Minibinder variants against a Maribacter YegP family protein

The target was a YegP family protein from Maribacter. Its site centred on a helix with both charged and nonpolar side chains, bordered by strand and loop residues.

Target sequence: MIKIDKKEDGLYQFILKSENGNTLLKSVSFSTENEIDSALKEVKFLKNSNGKLFERRTNTDGKFLIELKNTDGKIIGSSGLYSSEAGMENGILNISNSIDIDIK

Starting binder, 78 residues: SPLEGLSSEERFRVLSRRFRRASRRVARWRGIAERRARRVTRRALRRFRPILPSFPPDAELDELQEAFLEFFFEELRA

In silico complex, binder last:
């Protein structure tokens, strides 16, 4: 499920949520909702065309995370930290499924 | 729930279908050859089956899938 939040600073953010309502990934800040709409269209395009949508990262503490990228290869969002490779890969499956759900 | 009211054997069959789909998607994204992915999945399912009863009856599918994927990656590295 995709949720769009207007933050207190007037900027916008999209949040990808699991079926249980858990936060899977938060986007960077956007100036307008139209920018979010454009970013989400790129994300759906990359997912459906097998483009490079997800980038797997390991931080200095050995934790895993997922970065979401647009068609230009810019990071437009990141997941929380996972303690295992299996947790991270399960996270990618859940993030991918959340993109298929219509925006509320 | 798709698992509600199912016998232990039926529960494993439903989960196996879901886990095969999950591991296929993971394998594609990681560039793992299909034949290898099927073999690793089969081994991971074999290890998952005996631990399924140790989960609560209301365990979330997400939690069960993560446990399966732990076996999948262990077998992949073996």
């Amino acid at each position: 499920m995709i949720k769009i939040d207007k933050k207190e600073d007037g900027l916008y953010q999209f949040i990808l949520k699991s079926e249980n309502g858990n936060t899977l990934l938060k986007s960077v800040s956007f100036s307008t909702e139209n920018e979010i709409d454009s970013a989400l269209k790129e994300v759906k395009f990359l997912k459906n065309s097998n483009g490079k949508l997800f980038e797997r990262r390991t931080n200095t503490d050995g934790k895993f995370l997922i970065e979401l990228k647009n068609t230009d290869g810019k990071i437009i969002g990141s997941s929380g930290l996972y303690s295992s490779e299996a947790g991270m890969e399960n996270g990618i499956l859940n993030i991918s499924n959340s993109i298929d759900i219509d925006i509320k | 729930s798709p698992l509600e009211g199912l016998s232990s054997e039926e529960r494993f069959r439903v989960l196996s279908r879901r886990f095969r789909r999950a591991s296929r998607r993971v394998a594609r994204w990681r560039g793992i050859a299909e034949r290898r992915a099927r073999r690793v999945t089969r081994r991971a399912l074999r290890r998952f089956r005996p631990i399924l009863p140790s989960f609560p009856p209301d365990a979330e599918l997400d939690e069960l899938q993560e446990a399966f994927l732990e076996f999948f990656f262990e077998e992949l590295r073996a």

The binder's first and third helices faced the target helix running through Glu85, Ala86, Glu89, Asn90 and Leu93. All structures and outcomes here were computed, and none was confirmed by experiment. Each variant was built on the baseline, the best design up to that point.

1. R25L replaced a first-helix arginine that lay against target Leu93 and hydrogen bonded to Ser96 and Asn97. Of the baseline and the variant, the better predicted binder was the baseline. Leucine kept the Leu93 contact but could not form the hydrogen bonds, a loss that probably mattered in this background.

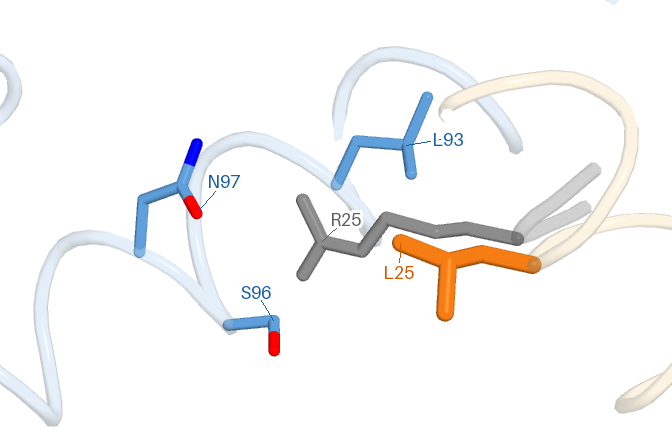
R25L beside target Leu93, Ser96 and Asn97, with the old side chain gray, the new one orange and target residues blue. Dashes in these pictures mark polar contacts in a single prediction; the discussion ignores those that don't recur across predictions.

2. W29Y/E66G/L69H altered both contacting helices. Binder Trp29 had rested on target Ile92, Leu93 and Ser96, Glu66 on Gly87, and Leu69 on Ala86 and Asn90. Introducing these mutations sharply lowered predicted affinity, and no reliable complex emerged. Glycine can destabilize a helix and histidine is more polar than leucine, but the three effects could not be separated.

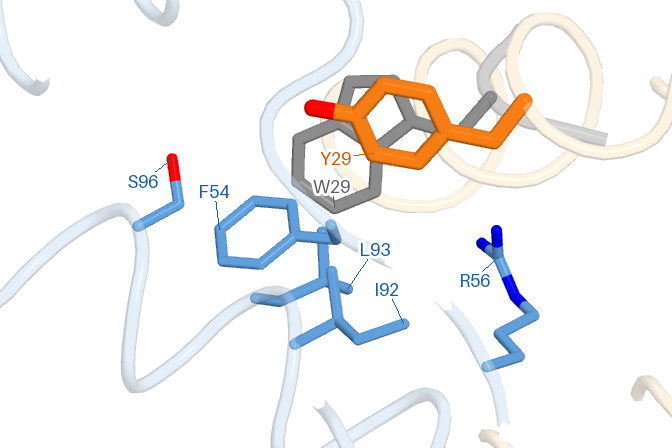
W29Y with target Phe54, Arg56, Ile92, Leu93 and Ser96.

3. A22Q lengthened a first-helix residue that only grazed target Leu93. With this mutation made, the baseline remained the better binder in the prediction. Glutamine did pack against Leu93, so the added contact did not explain the result. Placing a polar amide beside a nonpolar side chain may have carried a cost.

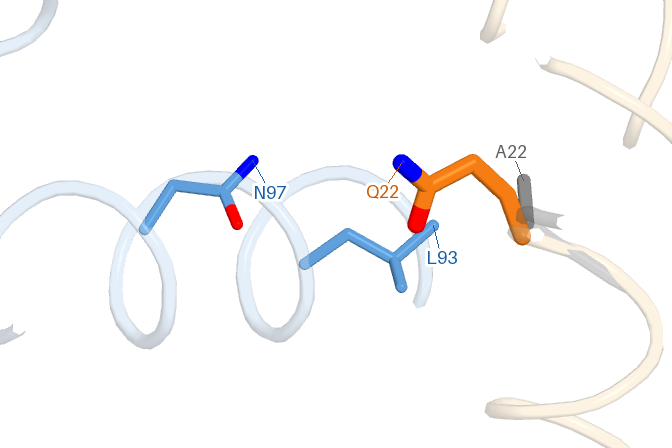
A22Q near target Leu93 and Asn97.

4. L69E put a charge on the third helix, where leucine had covered target Ala86 and Asn90. Of the two designs, the baseline was by far the better predicted binder, and the variant could not be placed with confidence. Burying a carboxylate is costly, and nearby target Glu85 and Glu89 would probably repel it.

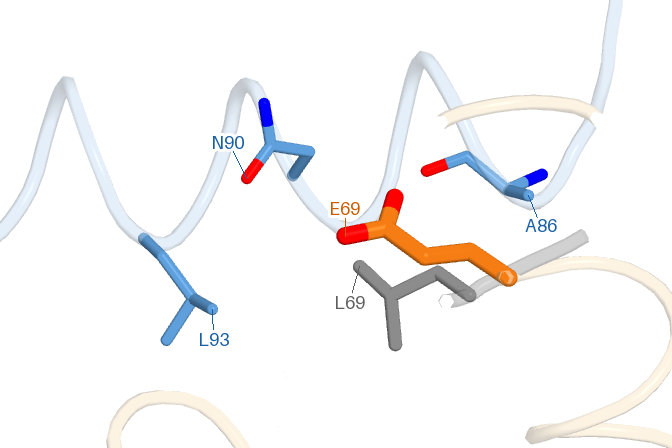
L69E with target Ala86, Asn90 and Leu93.

5. F73L shrank a third-helix residue that sat against target Glu85, Ala86 and Glu89. The mutation raised predicted affinity, and the variant became the baseline. Leucine kept all three contacts. Binder Leu69 now reached target Glu89, and binder Glu66 gained Ala86 packing and a Ser84 hydrogen bond. Hydrogen bonds from binder Glu60, Asp62 and Glu70 to target Asn20, Asn90 and Ser84, respectively, were lost. The smaller side chain may have let the helix seat more comfortably.

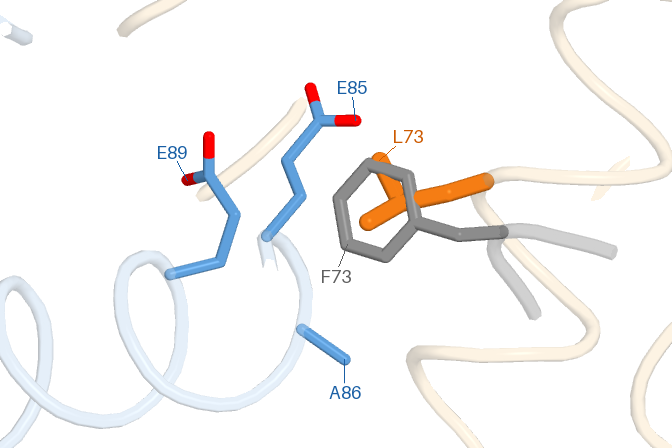
F73L against target Glu85, Ala86 and Glu89.

6. V26W/R30A/Q65N/L73G changed four contacting residues. Binder Val26 had touched target Glu89 and Leu93, and Arg30, near target Arg56, had formed salt bridges with Glu85 and Glu89. Binder Gln65 had hydrogen bonded to target Asn90, and Leu73 had covered Glu85, Ala86 and Glu89. After these changes, the baseline was predicted to bind far better, and the variant had no dependable pose. Crowding by tryptophan, lost salt bridges and a gap at glycine were all plausible causes.

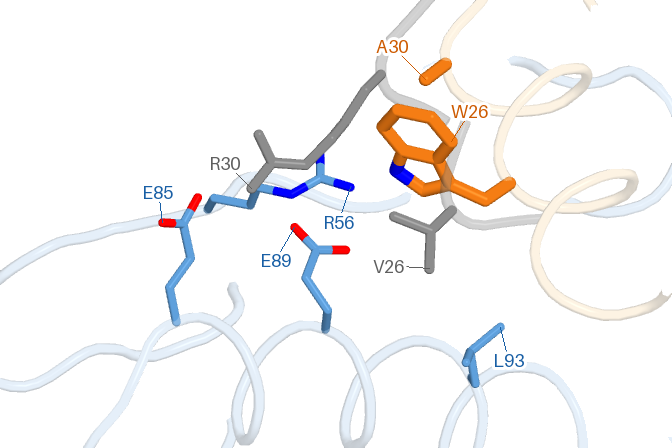
V26W and R30A, superposed on the baseline pose, with target Arg56, Glu85, Glu89 and Leu93.

7. R28T/D62Y/E66S/L73Y fell mainly on the third helix. Binder Arg28 had brushed target Asn50, Asp62 had hydrogen bonded to Asn90 and Asn94, Glu66 had contacted Ser84, Ala86 and Gly87, and Leu73 had lain on Glu85, Ala86 and Glu89. Between baseline and variant, the prediction strongly favored the baseline. The variant's placement was uncertain. Two bulky tyrosines may have fitted poorly, though neither was tested alone.

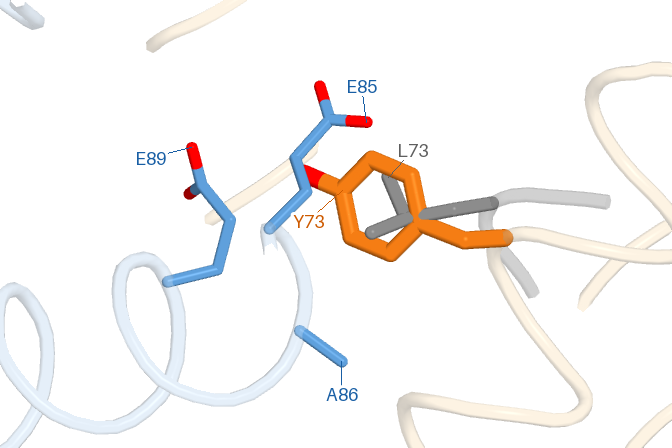
L73Y beside target Glu85, Ala86 and Glu89.

8. W29T/L61P/D62N changed one first-helix residue and two at the start of the third. In this baseline, binder Trp29 lay on target Phe54 and Ile92, Leu61 had no persistent contact, and Asp62 hydrogen bonded to Asn90 and Asn94. Introducing the set raised predicted affinity, so all three were carried forward. Thr29 hydrogen bonded to target Arg56, Asn62 added a bond to Asn90, and Pro61 stayed clear of the target. The binder's Glu66 lost its bond to Ser84, and its Leu69 left Ala86. The new polar contacts may have helped, as may proline, which often suits a helix's first turn.

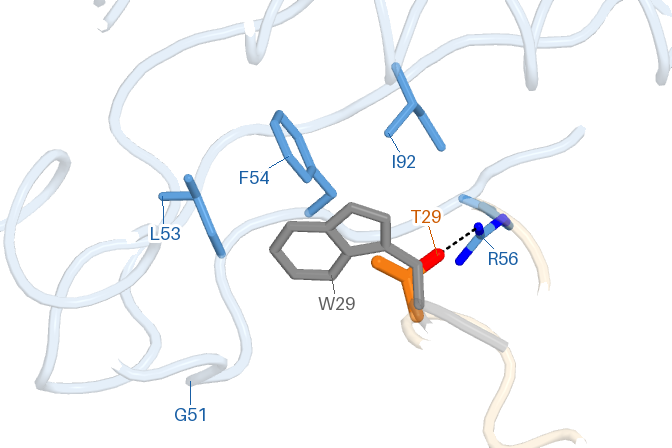
W29T with target Phe54, Arg56 and Ile92 among its neighbors.

9. F19L/T29W/F71L/L73F combined two reversions with two mutations at residues lacking steady target contact. Binder Thr29 had bonded to target Arg56, and Leu73 had covered Glu85, Ala86 and Glu89. With these mutations in place, the baseline stayed the better predicted binder. Trp29 traded the hydrogen bond for packing on target Ile92 and Leu93, while Phe73 kept leucine's partners. Binder Glu70 regained its Ser84 bond and Glu66 lost Ala86. The result fitted a preference for smaller residues at 29 and 73, although losing the two phenylalanines could also have affected the fold.

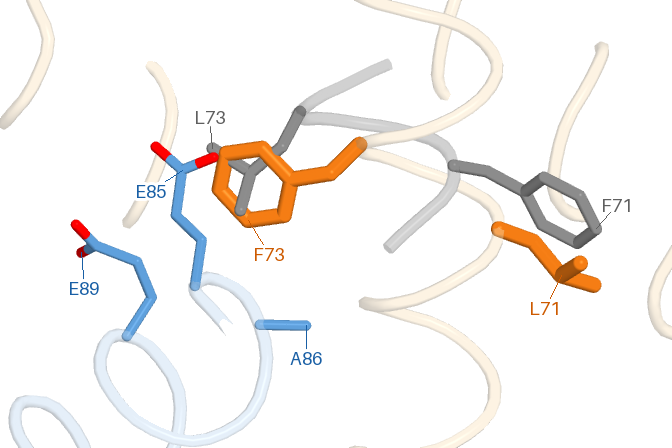
L73F and F71L, with target Glu85, Ala86 and Glu89.

10. V26E/T29V/E66F replaced binder Val26, which touched target Glu89 and Leu93, Thr29, which bonded to Arg56, and Glu66, which lay along Ala86, Gly87 and Asn90. Of the pair, the baseline was much the stronger predicted binder, and no trustworthy pose was found for the variant. Glu26 would face a like charge at target Glu89, and Val29 lacked threonine's hydroxyl. Either, or the bulk of Phe66, could have been responsible.

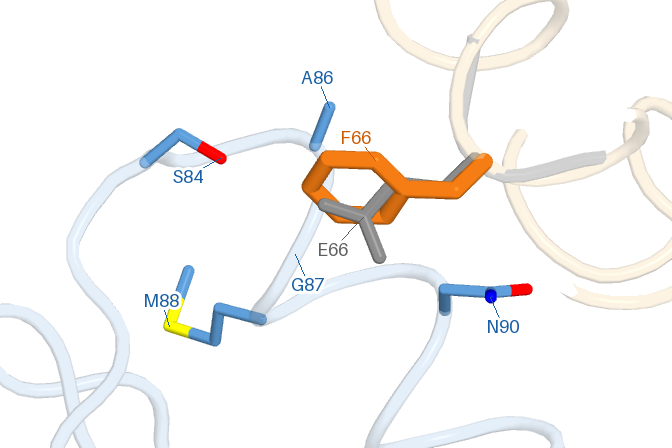
E66F, superposed on the baseline pose, near target Ser84, Ala86, Gly87 and Asn90.

11. E4A removed a charge from the binder's N-terminal loop, which made no steady target contact at this position. The mutation left predicted affinity about the same and was not kept. Alanine made no lasting contact either, as expected so far from the site.

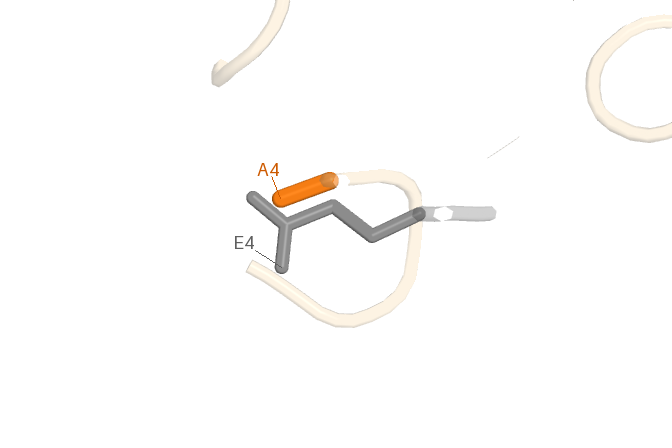
E4A, with no target residue close enough to be drawn.

12. R28K/E66Q/L73A paired two conservative swaps with a truncation. Binder Arg28 had skimmed target Asn50, Glu66 had lain on Ala86, Gly87 and Asn90, and Leu73 on Glu85, Ala86 and Glu89. Once these were made, the baseline was predicted to bind far better, and the variant lacked a convincing pose. Lost packing at position 73 was a likely contributor, but the milder swaps could not be cleared.

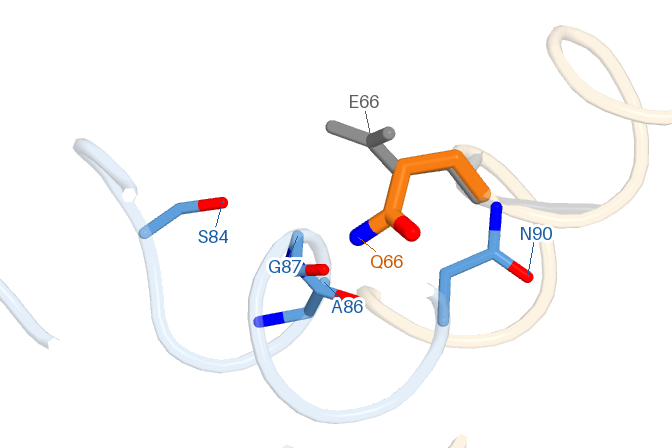
E66Q, superposed on the baseline pose, with target Ser84, Ala86, Gly87 and Asn90.

13. A22K/Q65S/E66I changed binder Ala22, at the edge of target Leu93, Gln65, hydrogen bonded to Asn90, and Glu66, against Ala86, Gly87 and Asn90. Of the two designs, the better predicted binder was the baseline, by a wide margin. Lys22 reached Leu93, Ile66 kept glutamate's partners, and binder Leu69 regained Ala86. However, Ser65 hardly reached target Asn90, and binder Asn62 lost its backbone bond to that residue. Weaker hydrogen bonding around Asn90 may have outweighed the added packing.

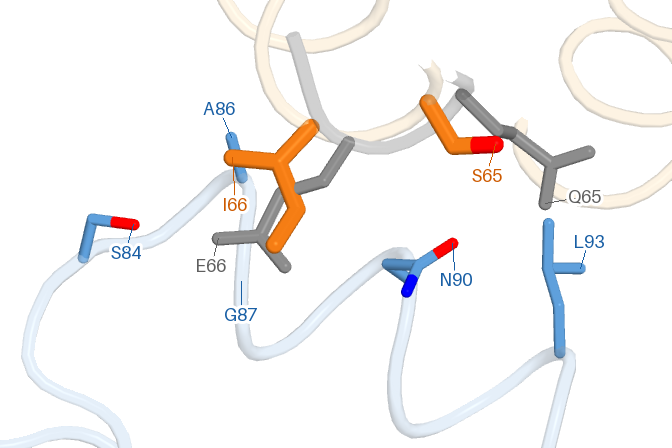
E66I and Q65S with target Ala86, Gly87, Asn90 and Leu93.

14. E70V replaced a third-helix glutamate that leaned on target Ala86. Introducing it kept predicted affinity roughly level, and the baseline was unchanged. Valine made only glancing contact with Ala86, suggesting that this packing contributed little.

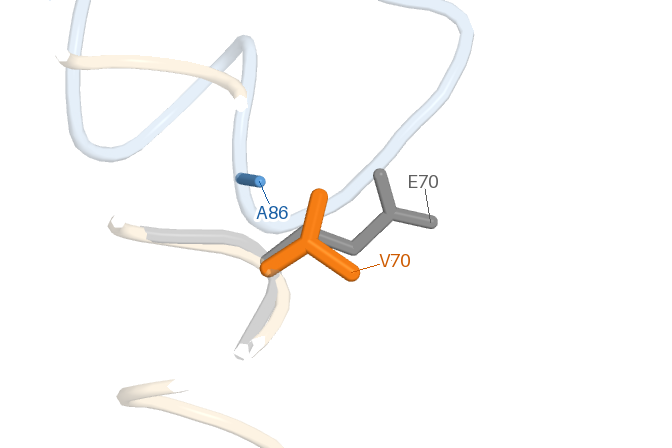
E70V beside target Ala86.

15. R25L was applied to the current baseline, where binder Arg25 still lay on target Leu93 and bonded to Ser96 and Asn97. With the mutation made, the baseline was about matched in predicted binding and was retained. Leu25 kept only the Leu93 contact, but binder Ala22 now packed there too. This may have offset the lost hydrogen bonds, unlike in variant 1.

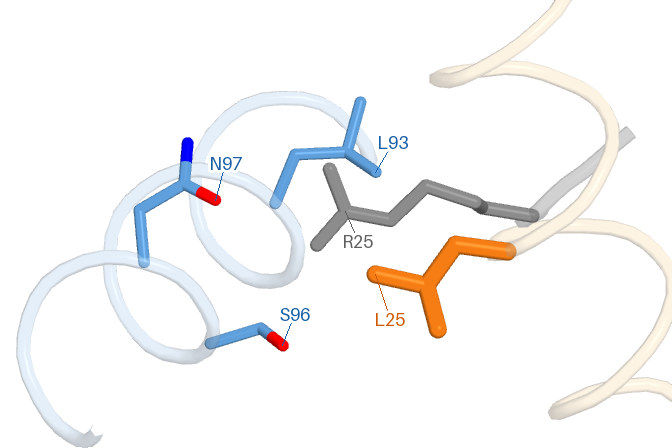
R25L with target Leu93, Ser96 and Asn97.

16. R25S/N62M/L69E/E70I touched both ends of the site. Binder Arg25 had contacted target Leu93, Ser96 and Asn97, Asn62 had bonded to Asn90 and Asn94, Leu69 had packed on Glu89 and Asn90, and Glu70 on Ala86. Between the two, the baseline was the far better predicted binder, with no credible complex for the variant. L69E had done similar damage alone in variant 4 and was the leading suspect.

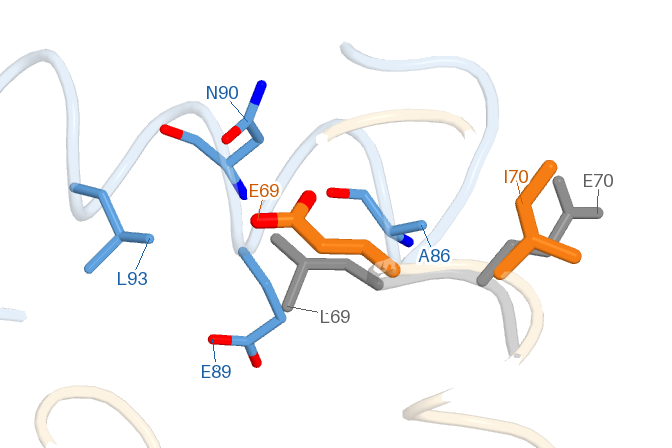
E70I and L69E, superposed on the baseline pose, with target Ala86, Glu89, Asn90 and Leu93.

17. R30A/E60A/L73I replaced binder Arg30, salt bridged to target Glu85 and Glu89 and close to Arg56, along with the noncontacting loop residue Glu60 and Leu73, which covered Glu85, Ala86 and Glu89. These mutations greatly lowered predicted affinity. Ala30 only brushed Arg56, and Ile73 missed Glu89. Binder Thr29 gained a backbone bond to Arg56, while binder Arg25 approached the like charge of target Lys47. Losing both salt bridges probably cost more than relieving repulsion from Arg56 gained, though isoleucine's shape may also have mattered.

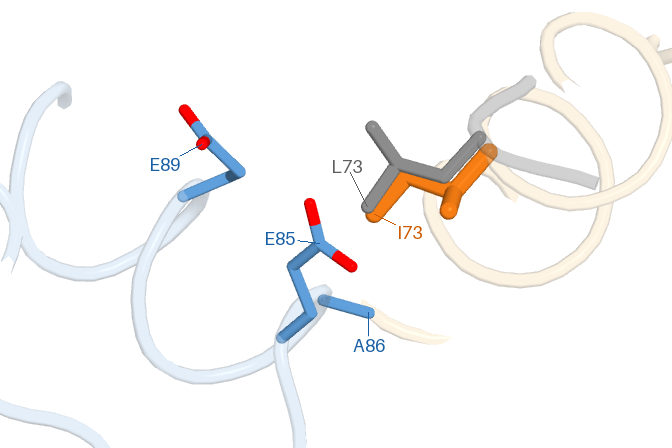
L73I against target Glu85, Ala86 and Glu89.

18. R25L/P50A/E70V/F72W joined two earlier mutations to changes at binder Pro50, in the second helix, and Phe72, in the third, neither in steady target contact. Binder Arg25 had engaged target Leu93, Ser96 and Asn97, and Glu70 had touched Ala86. With this set added, the baseline was outperformed in predicted binding, and the variant replaced it. Binder Leu25, Ala22 and Gln65 all packed on target Leu93, Thr29 gained a backbone bond to Arg56, and Val70 grazed Ala86. Ala50 and Trp72 stayed off the interface. Since R25L and E70V had each been neutral on this baseline, the gain may have come from their combination or from effects of the other two on the fold.

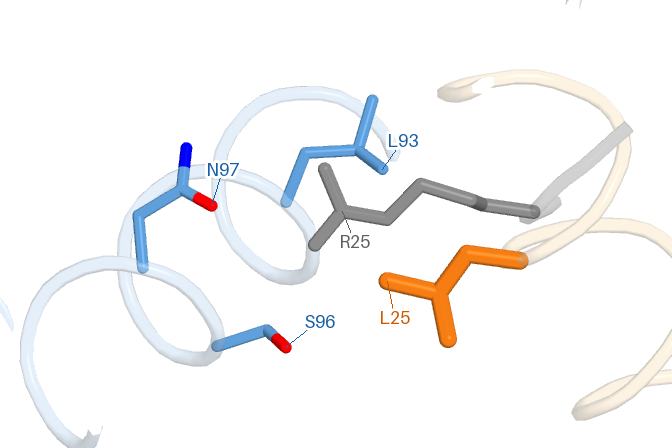
R25L next to target Leu93, Ser96 and Asn97.

Variant 18 was the best design overall, with a confidently modelled interface and far better predicted binding than the start. It carried R25L/W29T/P50A/L61P/D62N/E70V/F72W/F73L.

Final binder: SPLEGLSSEERFRVLSRRFRRASRLVARTRGIAERRARRVTRRALRRFRAILPSFPPDAEPNELQEAFLVFWLEELRA

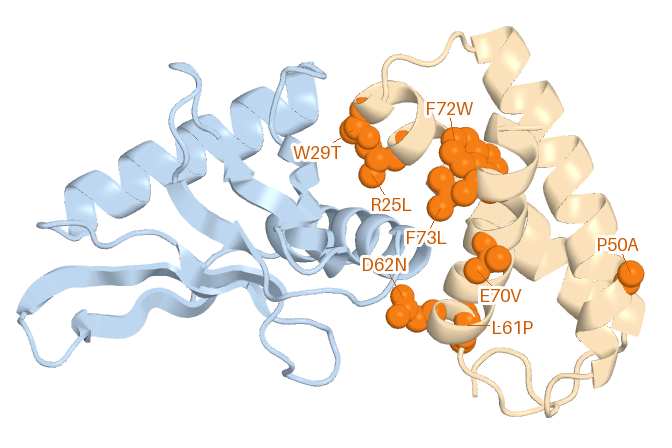
The final complex, with the target pale blue, the binder pale orange and side chains that differ from the start shown as orange spheres.

The predictions favored a binder with compact nonpolar side chains along the target helix and polar partners around them. Binder Leu69 and Leu73 covered the patch formed by target Glu85, Ala86, Glu89 and Asn90, and these two positions had the clearest single-mutation evidence. Binder Ala22, Leu25 and Val26 gathered around target Leu93, although leucine's value at 25 depended on the background.

The favored polar contacts were supported less directly. Binder Arg30 and Arg77 supplied positive charge to target Glu85, with Arg30 also pairing with Glu89. Binder Gln65 and the Asn62 backbone hydrogen bonded to target Asn90, the small hydroxyl-bearing Thr29 to Arg56, and Arg28 to Asn50. Binder Glu66 lay over target Ala86, Gly87 and Asn90, and every variant replacing it fared far worse, though always with other mutations present. Positions 4 and 70 each tolerated a substitution.

The predictions argued most directly against an acid at binder position 69, glutamine at 22 and phenylalanine in place of leucine at 73. Evidence from combined mutations also counted against removing Arg30, shortening Gln65, placing an acid or a bulky ring at 26, and cutting Leu73 down to alanine or glycine.